# Fitting a helical minibinder to a Micromonospora peptidase inhibitor

How does a small helical protein cover a surface where greasy rings lie among polar side chains and exposed backbone? Burying the rings is favorable, but polar groups buried with them lose their water and need new partners. That is the problem posed by this site on a peptidase inhibitor from Micromonospora. All structures and binding effects here are computed, not measured.

The target sequence is MRHIGTTLAGLALVGTTVLAGAPAQAAAPATTDALALSCPSTGALCLYKDAGFLNILDVLNGSASLVNTNADNAVTSVRNRGTCAYKLYRNGDRSDSPITVGPRTEISNLGTFWGLQWNDSISYAQIWC

The 63-residue minibinder starts as QLTPAQNTIPEAYAEFMMGWLRRKLSEMDEDDPEREQAERMLEEYADMYDEARERKAEQAAAQ

Here is the predicted structure of the unmutated complex.
Amino acid sequence: MRHIGTTLAGLALVGTTVLAGAPAQAAAPATTDALALSCPSTGALCLYKDAGFLNILDVLNGSASLVNTNADNAVTSVRNRGTCAYKLYRNGDRSDSPITVGPRTEISNLGTFWGLQWNDSISYAQIWC
Amino acid sequence: QLTPAQNTIPEAYAEFMMGWLRRKLSEMDEDDPEREQAERMLEEYADMYDEARERKAEQAAAQ
Repeated sequence: MRHIGTTLAGLALVGTTVLAGAPAQAAAPATTDALALSCPSTGALCLYKDAGFLNILDVLNGSASLVNTNADNAVTSVRNRGTCAYKLYRNGDRSDSPITVGPRTEISNLGTFWGLQWNDSISYAQIWC
Repeated sequence: QLTPAQNTIPEAYAEFMMGWLRRKLSEMDEDDPEREQAERMLEEYADMYDEARERKAEQAAAQ
């Protein structure tokens, strides 16, 4: 059996005692999300929920579909820290015409930069070298 | 889909992307499947560049 049940023979048993180690509280959603995602200074496309590069959603190192992720239809600003451009599509199957984010550029508000239809609508990012 | 008057693409960004796309096109084989898309994007950025310059000139004249 996986370590799920094995280590956690103590799930309920150590819940209270683990409070001294409040590491369960340290695993609180906000802290975990902040530690898991930061925008590197090079090499990645960084996707943000809000304008002005706030509330990071994902960090891409190449082409990726956002469909079925928390970033799908949620991106408002982007930073391209890489040396390649990215094509951004509103449809996950890339059936639409994309916009671009140039190498080493950033867009603080997709909706004002490219038009309102690009706000909260990105479903695919394709690296373009 | 976008009208140039309804976006805020800066002149400098459009100029940068035109340069990048021209270089990319110079490196593409004639039969590269992405060539036509790159040519369309270059044309779109060139239009946005011209419109950004025209708006700037209109603002200066209206001072």

The site runs from the target's Phe113 and Trp114, across strands bearing Thr100 and Thr105, to Lys87 and Trp128. The binder meets it with two helices. Each trial makes substitutions in the parent, the best design so far.

## p.Ile9Trp, p.Phe16Leu and p.Gln37Asp

Is it fair to say this variant beats the parent? No, it is predicted to bind far worse.

In helix 1, Ile9 rests against the target's Phe113 and Trp114, whereas Trp9 finds no lasting contact. Phe16 covers target Pro103 and Thr105, but the smaller leucine only grazes Pro103. In helix 2, Asp37 turns a hydrogen bond with target Lys87 into a salt bridge, which apparently cannot make up for the lost packing.

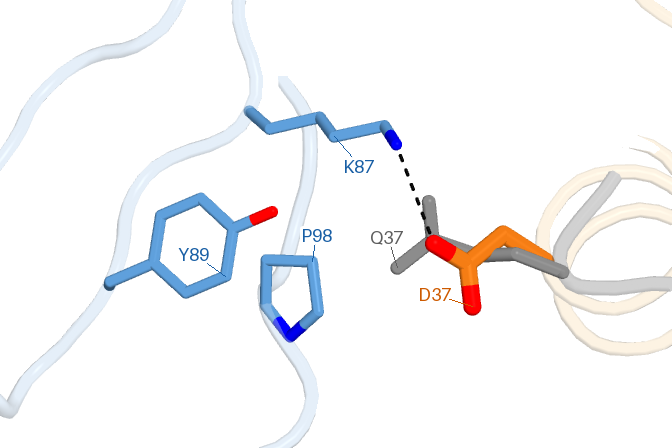
The binder's p.Gln37Asp beside target Lys87, Tyr89 and Pro98, with the old side chain gray, the new one orange and target residues blue. Here and below, any dashes link polar atoms that lie close in one sampled model; a bond that most other predictions lack is treated as absent in the text.

## p.Leu2Phe and p.Trp20Tyr

Does this variant grip the target more tightly than the parent? No, modelled binding is much weaker.

Leu2, in the opening loop, has no regular partner, while Trp20 in helix 1 spans the target's Ala85, Pro103 and Trp128. The variant cannot be placed reliably. Tyrosine's smaller ring is the likelier cause, although the substitutions are not tested separately.

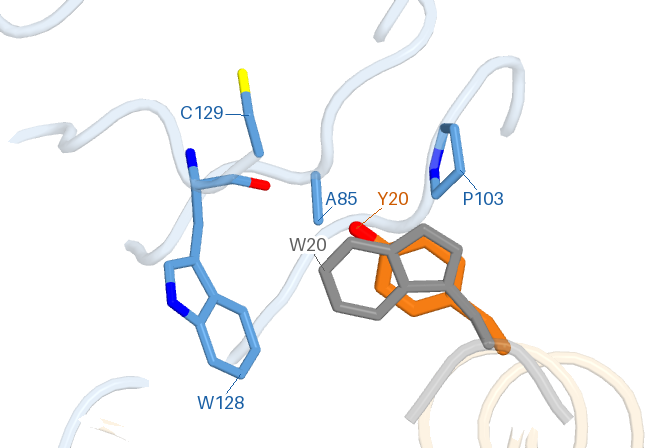
The binder's p.Trp20Tyr near target Ala85, Pro103 and Trp128.

## p.Gln1Ala and p.Lys24Arg

Would these substitutions improve the binder? Probably not; the prediction is far worse.

Binder position 1 stays off the target either way. Lys24, in helix 1, lies along target Trp128 and hydrogen-bonds to the backbone of Cys129. Arginine keeps that bond but leans on Cys129 instead of the ring, suggesting that lysine's hydrocarbon stem matters as well as its charge.

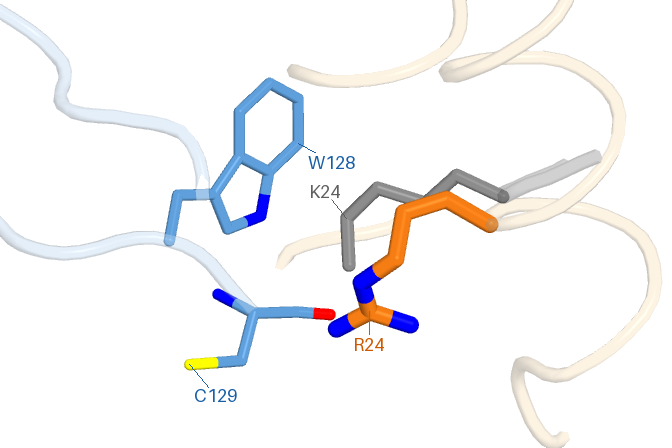
The binder's p.Lys24Arg beside target Trp128 and Cys129.

## p.Leu2Asn, p.Ala38Leu and p.Met41Gln

Gain, loss or wash? A large predicted loss.

The binder's Leu2 is free of the target, but helix 2 presses Ala38 against target Trp128 and Met41 against Pro98, Thr100 and Trp128. No dependable binding position emerges for the variant. Leucine may crowd a tight spot, and glutamine may be too polar to replace methionine.

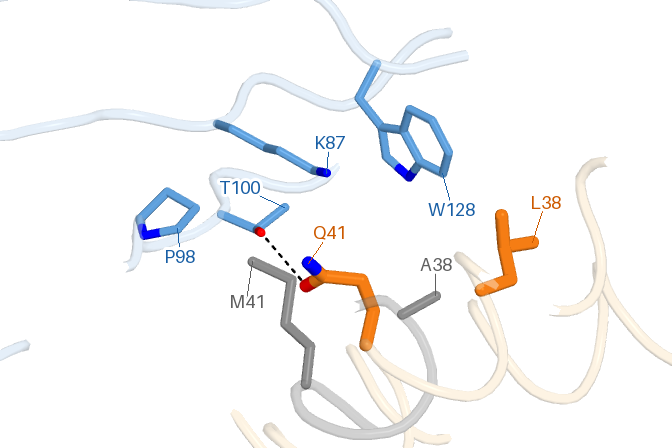
The binder's p.Met41Gln and p.Ala38Leu near target Pro98, Thr100 and Trp128.

## p.Ile9Val, p.Met17Gln and p.Glu34Met

Suppose someone calls this the better binder: do the predictions agree? They disagree, putting it far below the parent.

In helix 1, valine shortens the side chain touching target Phe113 and Trp114, and glutamine puts an amide where Met17 meets target Gly102. In helix 2, methionine cannot reproduce Glu34's salt bridge to target Lys87 or its hydrogen bond to Trp128. The variant's placement is uncertain, and any of these could contribute.

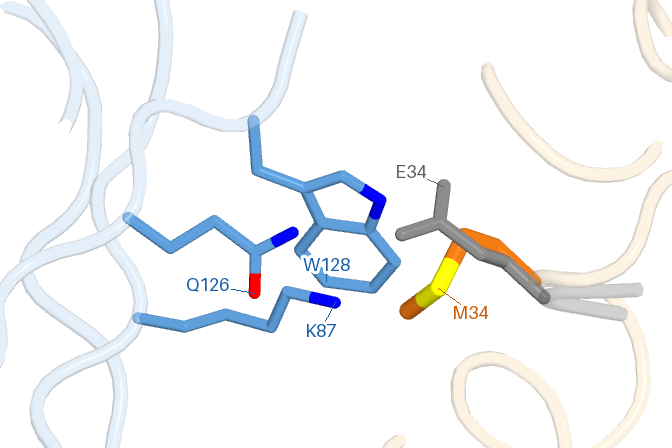
The binder's p.Glu34Met near target Lys87 and Trp128, with the variant laid onto the parent's pose.

## p.Ile9Arg, p.Glu27Gly and p.Gln37Tyr

Is binding tighter with these substitutions? Yes, it is predicted to be tighter, and this variant becomes the parent.

Where the binder's Gln37 only hydrogen-bonds to target Lys87, tyrosine nestles against Lys87, Pro98, Thr100 and Trp128 and bonds to Pro98's backbone. In helix 1, Arg9 gives up isoleucine's packing, and position 27 remains out of contact. Binder Tyr13 trades a bond to target Thr100 for one to Thr105 and reaches Ile107, while binder Arg40 bonds to Ser97 and Met41 leaves Trp128. The new ring's broad coverage is the most plausible source of the gain.

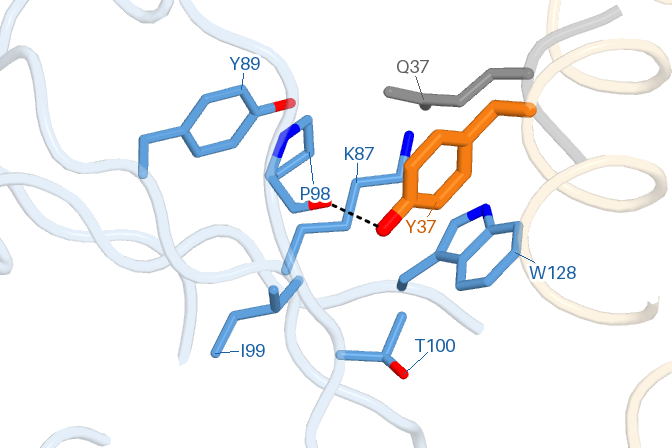
The binder's p.Gln37Tyr among target Lys87, Pro98, Thr100 and Trp128.

## p.Gln6Glu, p.Arg22Glu and p.Tyr37Glu

Would these glutamates help? Probably not; computed binding is far worse.

Positions 6 and 22 in helix 1 make no stable contact before or after. The binder's Glu37 forms a salt bridge with target Lys87 but abandons the ring's packing, and Tyr13 shifts from target Thr105 and Ile107 toward Thr100 and Trp114. As with aspartate earlier, pairing charges at position 37 seems insufficient.

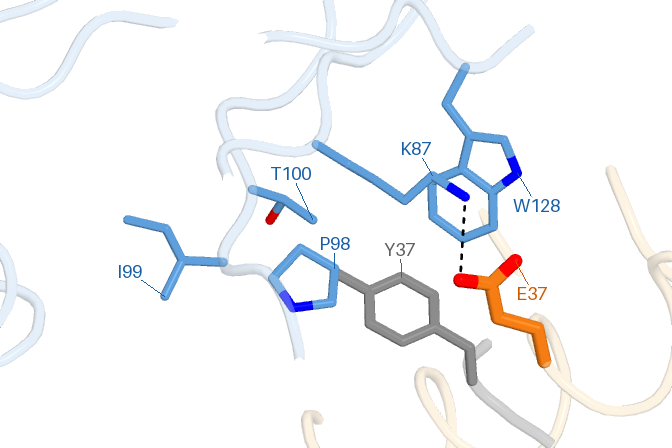
The binder's p.Tyr37Glu near target Lys87, Pro98, Thr100 and Trp128.

## p.Leu2Asn, p.Gln6Glu and p.Pro10Ile

Does this come out ahead, behind or level? Ahead in the prediction, so all three are carried forward.

In helix 1, Pro10 has no persistent contact in this parent, whereas isoleucine sits against target Phe113. Asn2 brushes target Thr112, and Glu6 stays free. Binder Tyr13 and Glu34 lose hydrogen bonds to target Thr105 and Trp128 respectively, and Met48 leaves Phe113. Isoleucine may help by covering the ring and by restoring the backbone NH that proline denies a helix.

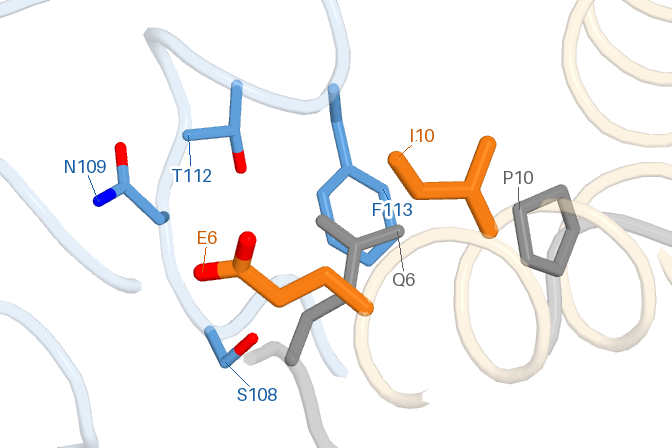
The binder's p.Pro10Ile and p.Gln6Glu near target Thr112 and Phe113.

## p.Met17Trp, p.Lys24Gln and p.Arg40Met

Can this variant claim to outdo the parent? No, it is expected to bind far worse.

In the parent, Met17 touches target Gly102, Lys24 engages Trp128 and Cys129, and Arg40 in helix 2 bonds to Pro98's backbone. The variant has no trustworthy fit. Tryptophan may be too bulky, glutamine lacks lysine's reach and charge, and methionine cannot donate arginine's hydrogen bond.

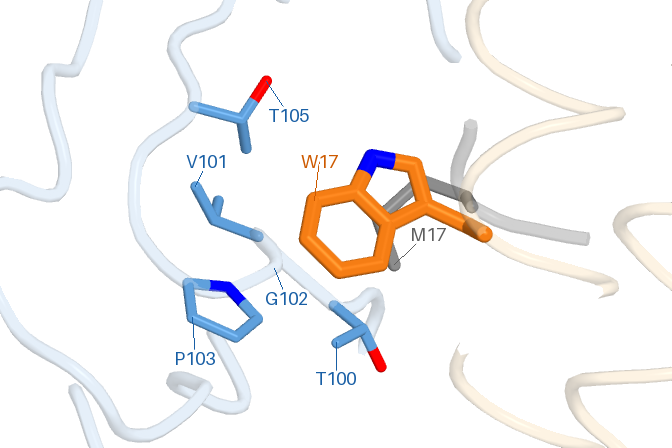
The binder's p.Met17Trp near target Gly102, Pro103 and Thr105.

## p.Tyr37Arg, p.Ala38Arg and p.Glu44Ile

Does the target hold this variant more firmly? No, predicted binding is much weaker.

These helix 2 substitutions remove Tyr37's ring, which now also hydrogen-bonds to target Thr100, enlarge Ala38 against target Trp128, and replace Glu44 against Trp114. The model cannot position the variant with confidence. Arginines near target Lys87 plausibly bring both crowding and repulsion.

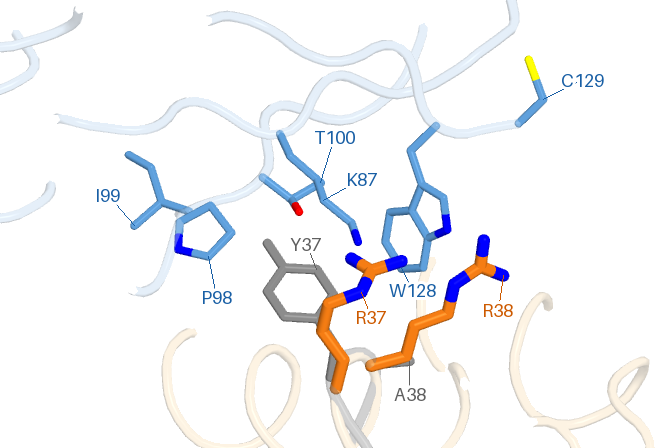
The binder's p.Tyr37Arg and p.Ala38Arg near target Lys87 and Trp128, overlaid on the parent's pose.

## p.Met17Ser, p.Tyr37Gly and p.Glu44Leu

Might these make a better binder? Probably not; it looks far worse in the model.

Serine shortens the binder's reach toward target Gly102, glycine strips away Tyr37's side chain, and leucine replaces the glutamate beside target Trp114. No convincing complex results. Glycine probably leaves a hollow and loosens helix 2, though its share is unknown.

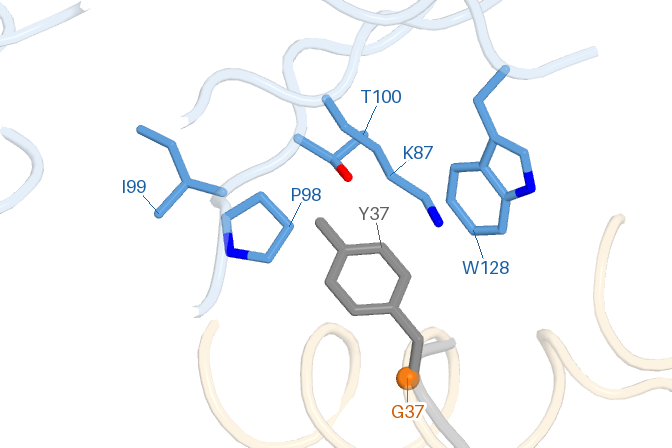
The binder's p.Tyr37Gly near target Lys87, Pro98, Thr100 and Trp128, overlaid on the parent's pose.

## p.Met17Leu, p.Glu34Met and p.Tyr37Leu

Is this a gain, a loss or neither? A large computed loss.

Leucine introduces branching where binder Met17 meets target Gly102. Methionine removes Glu34's charge beside target Lys87, and Leu37 lacks tyrosine's flat face. The variant's position is unresolved, suggesting that greasiness alone cannot replace shape and charge pairing.

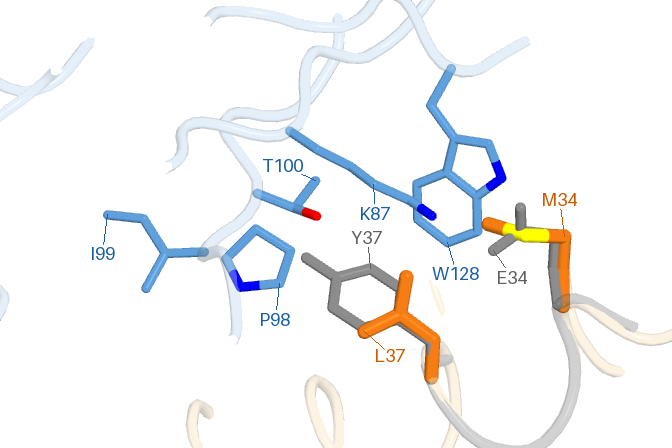
The binder's p.Tyr37Leu and p.Glu34Met near target Lys87 and Trp128, overlaid on the parent's pose.

## p.Arg9Tyr and p.Ile10Tyr

Would it be accurate to call this an improvement? No, predicted binding is about equal, and the parent stays.

The binder's Arg9 only skims target Ser108 and Phe113, while Tyr9 lies against Phe113 and bonds to Glu106's backbone. Tyr10 keeps isoleucine's contact with Phe113. Binder Tyr13, Phe16 and Glu34 also regain contacts with target Thr105, Pro103 and Trp128 respectively. The contacts do not explain why no gain follows.

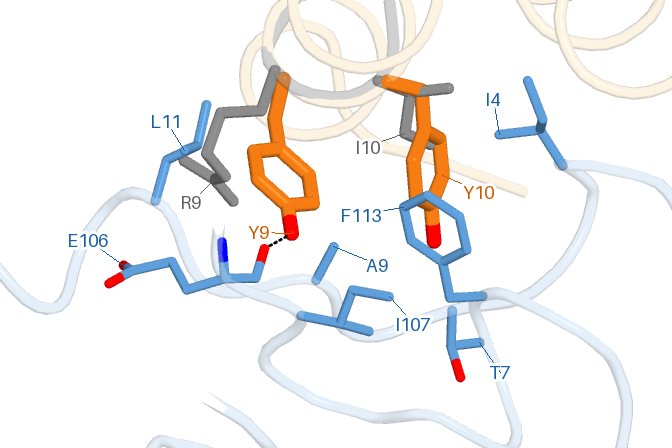
The binder's p.Arg9Tyr and p.Ile10Tyr near target Glu106, Ile107 and Phe113, with the parent laid onto the new pose.

## p.Trp20Met, p.Glu34Gln and p.Tyr37Thr

Does this variant bind more tightly than the parent? No, far more weakly, according to the prediction.

The binder loses the rings of Trp20 and Tyr37, both in contact with target Trp128, along with the charge that pairs Glu34 with target Lys87. The variant finds no reliable orientation, perhaps because so much support around one tryptophan disappears at once.

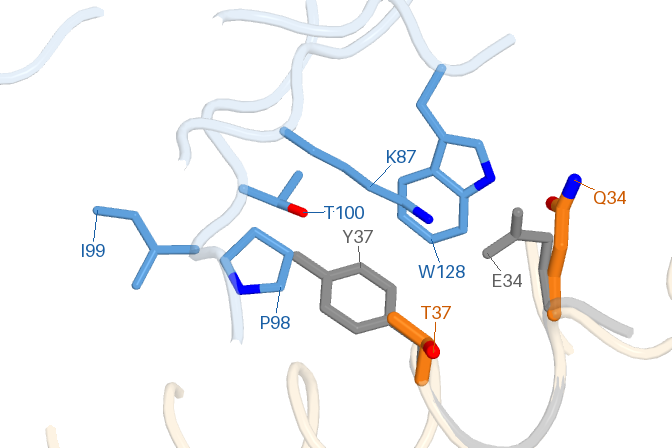
The binder's p.Tyr37Thr and p.Glu34Gln near target Lys87, Thr100 and Trp128, overlaid on the parent's pose.

## p.Arg9Lys, p.Tyr13Arg and p.Leu21Ile

Would these helix 1 substitutions pay off? Probably not; modelled binding falls sharply.

The binder's Tyr13 covers target Thr105, Ile107 and Phe113. Arginine turns instead to target Glu106, making a salt bridge and a backbone hydrogen bond. Ile21 loses leucine's contact with target Trp128 and Lys9 has no stable partner, although binder Met48 regains Phe113. Again, an exposed ion pair seems poor compensation for lost packing.

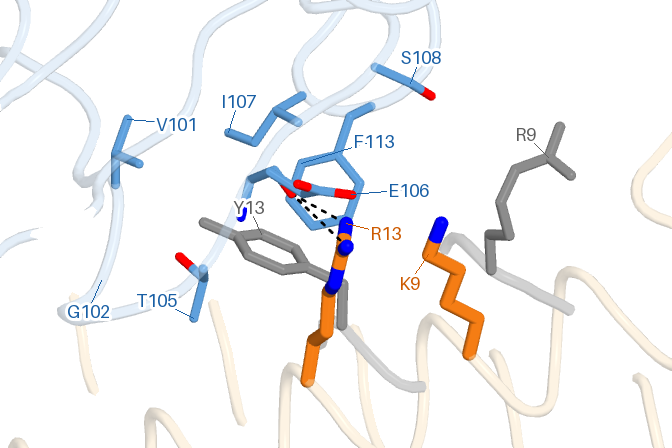
The binder's p.Tyr13Arg and p.Arg9Lys near target Thr105, Glu106, Ile107 and Phe113.

## p.Asn2His, p.Glu34Asp and p.Ala38Ser

Up, down or unchanged? Predicted binding goes down, though less steeply than in the other losses.

The binder's His2 grazes target Thr112 as asparagine does. Asp34 keeps the salt bridge to target Lys87 and adds a hydrogen bond to Trp128, which Ser38 still touches. The contacts do not account for the decline, though aspartate and serine both favor helices less than the residues they replace.

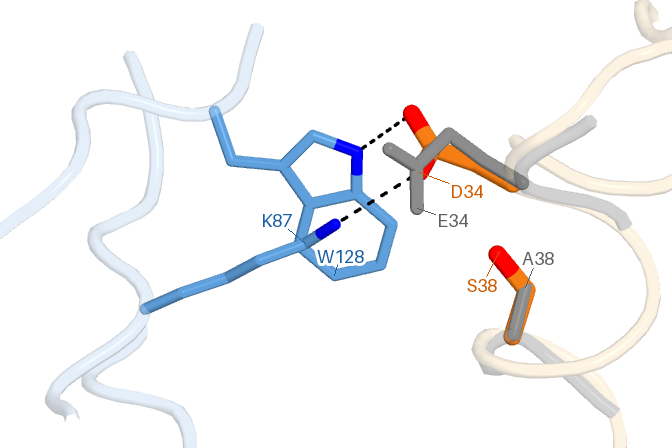
The binder's p.Glu34Asp and p.Ala38Ser beside target Lys87 and Trp128, with the parent laid onto the new pose.

## p.Arg40Glu and p.Tyr45Trp

Is it true that this pair improves on the parent? No, the prediction is far worse.

In helix 2, Glu40 loses arginine's bond to the backbone of target Pro98. Trp45 touches target Phe113 as well as Trp114 but forfeits tyrosine's bond to Thr100's backbone. Binder Phe16, Glu34 and Met48 gain contacts, while Tyr13 leaves target Ile107 and Phe113, and Met41 leaves Ile99. The lost backbone bonds may matter for keeping the helices aligned.

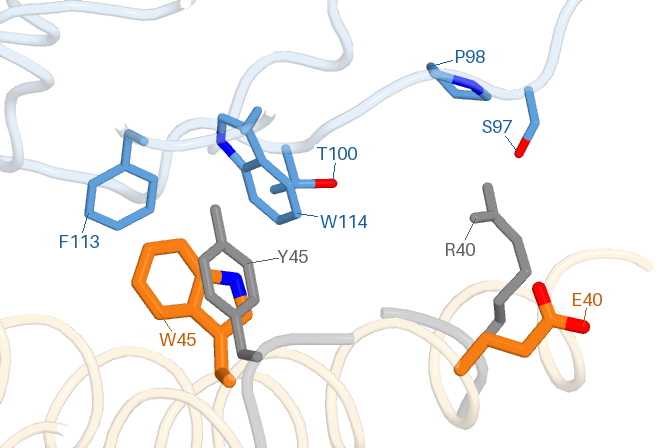
The binder's p.Tyr45Trp and p.Arg40Glu near target Pro98, Thr100, Phe113 and Trp114.

## p.Thr3Ser and p.Tyr37Phe

Do these substitutions tighten binding? Yes, in the prediction they do, and both are kept.

Position 3, in the binder's opening loop, remains off the target. Phe37 gives up tyrosine's hydrogen bonds to target Thr100 but sits against Lys87, Pro98, Thr100 and Trp128, so the ring appears to matter more than the hydroxyl. Binder Asn2 and Ile10 also settle against target Thr112, and Glu6 hydrogen-bonds to it. Either substitution could contribute.

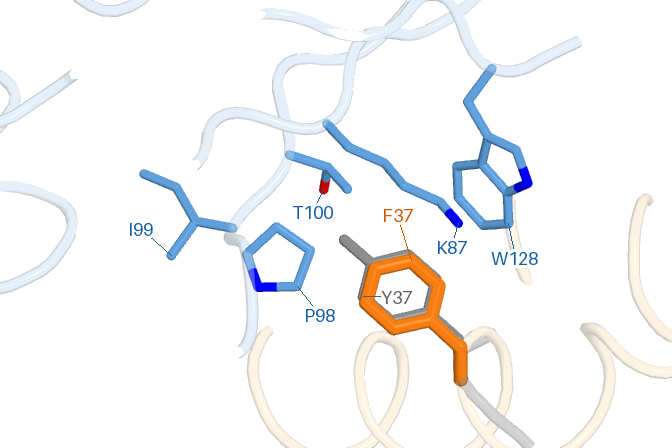
The binder's p.Tyr37Phe among target Lys87, Pro98, Thr100 and Trp128.

## What does this target want from a binder?

The best design overall has a confidently modelled interface and is predicted to bind far better than the start. It carries p.Leu2Asn, p.Thr3Ser, p.Gln6Glu, p.Ile9Arg, p.Pro10Ile, p.Glu27Gly and p.Gln37Phe.

Its sequence is QNSPAENTRIEAYAEFMMGWLRRKLSGMDEDDPEREFAERMLEEYADMYDEARERKAEQAAAQ

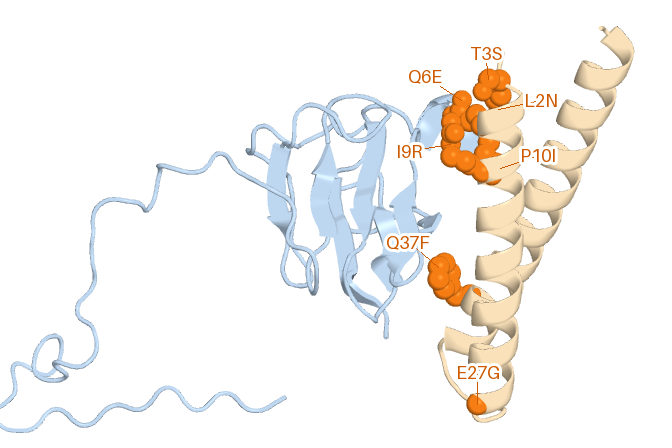
The final complex, with the target pale blue, the binder pale orange and side chains that differ from the start as orange spheres.

Because substitutions come in groups, preferences at single positions are inferences. Around target Trp128, the predictions favor a close-fitting shell from the binder: a phenyl ring at 37, broad Trp20, Leu21, the long stem of Lys24 and small Ala38, with Glu34 pairing with target Lys87.

Across the middle, they favor binder Tyr13 and Tyr45, which combine packing with hydrogen bonds to the target's backbone, supported by Phe16, Met17 and Met41. At the other end, they favor nonpolar cover for target Phe113 and Trp114 from binder Ile10 and Met48, with Asn2 and Glu6 meeting target Thr112. Binder position 9 can do without a steady contact.

The predictions discourage trading aromatic packing for salt bridges, shrinking the rings at binder positions 20 and 37, crowding 38 and neutralizing 34. Even conservative swaps call for caution where the binder meets the target's Trp128.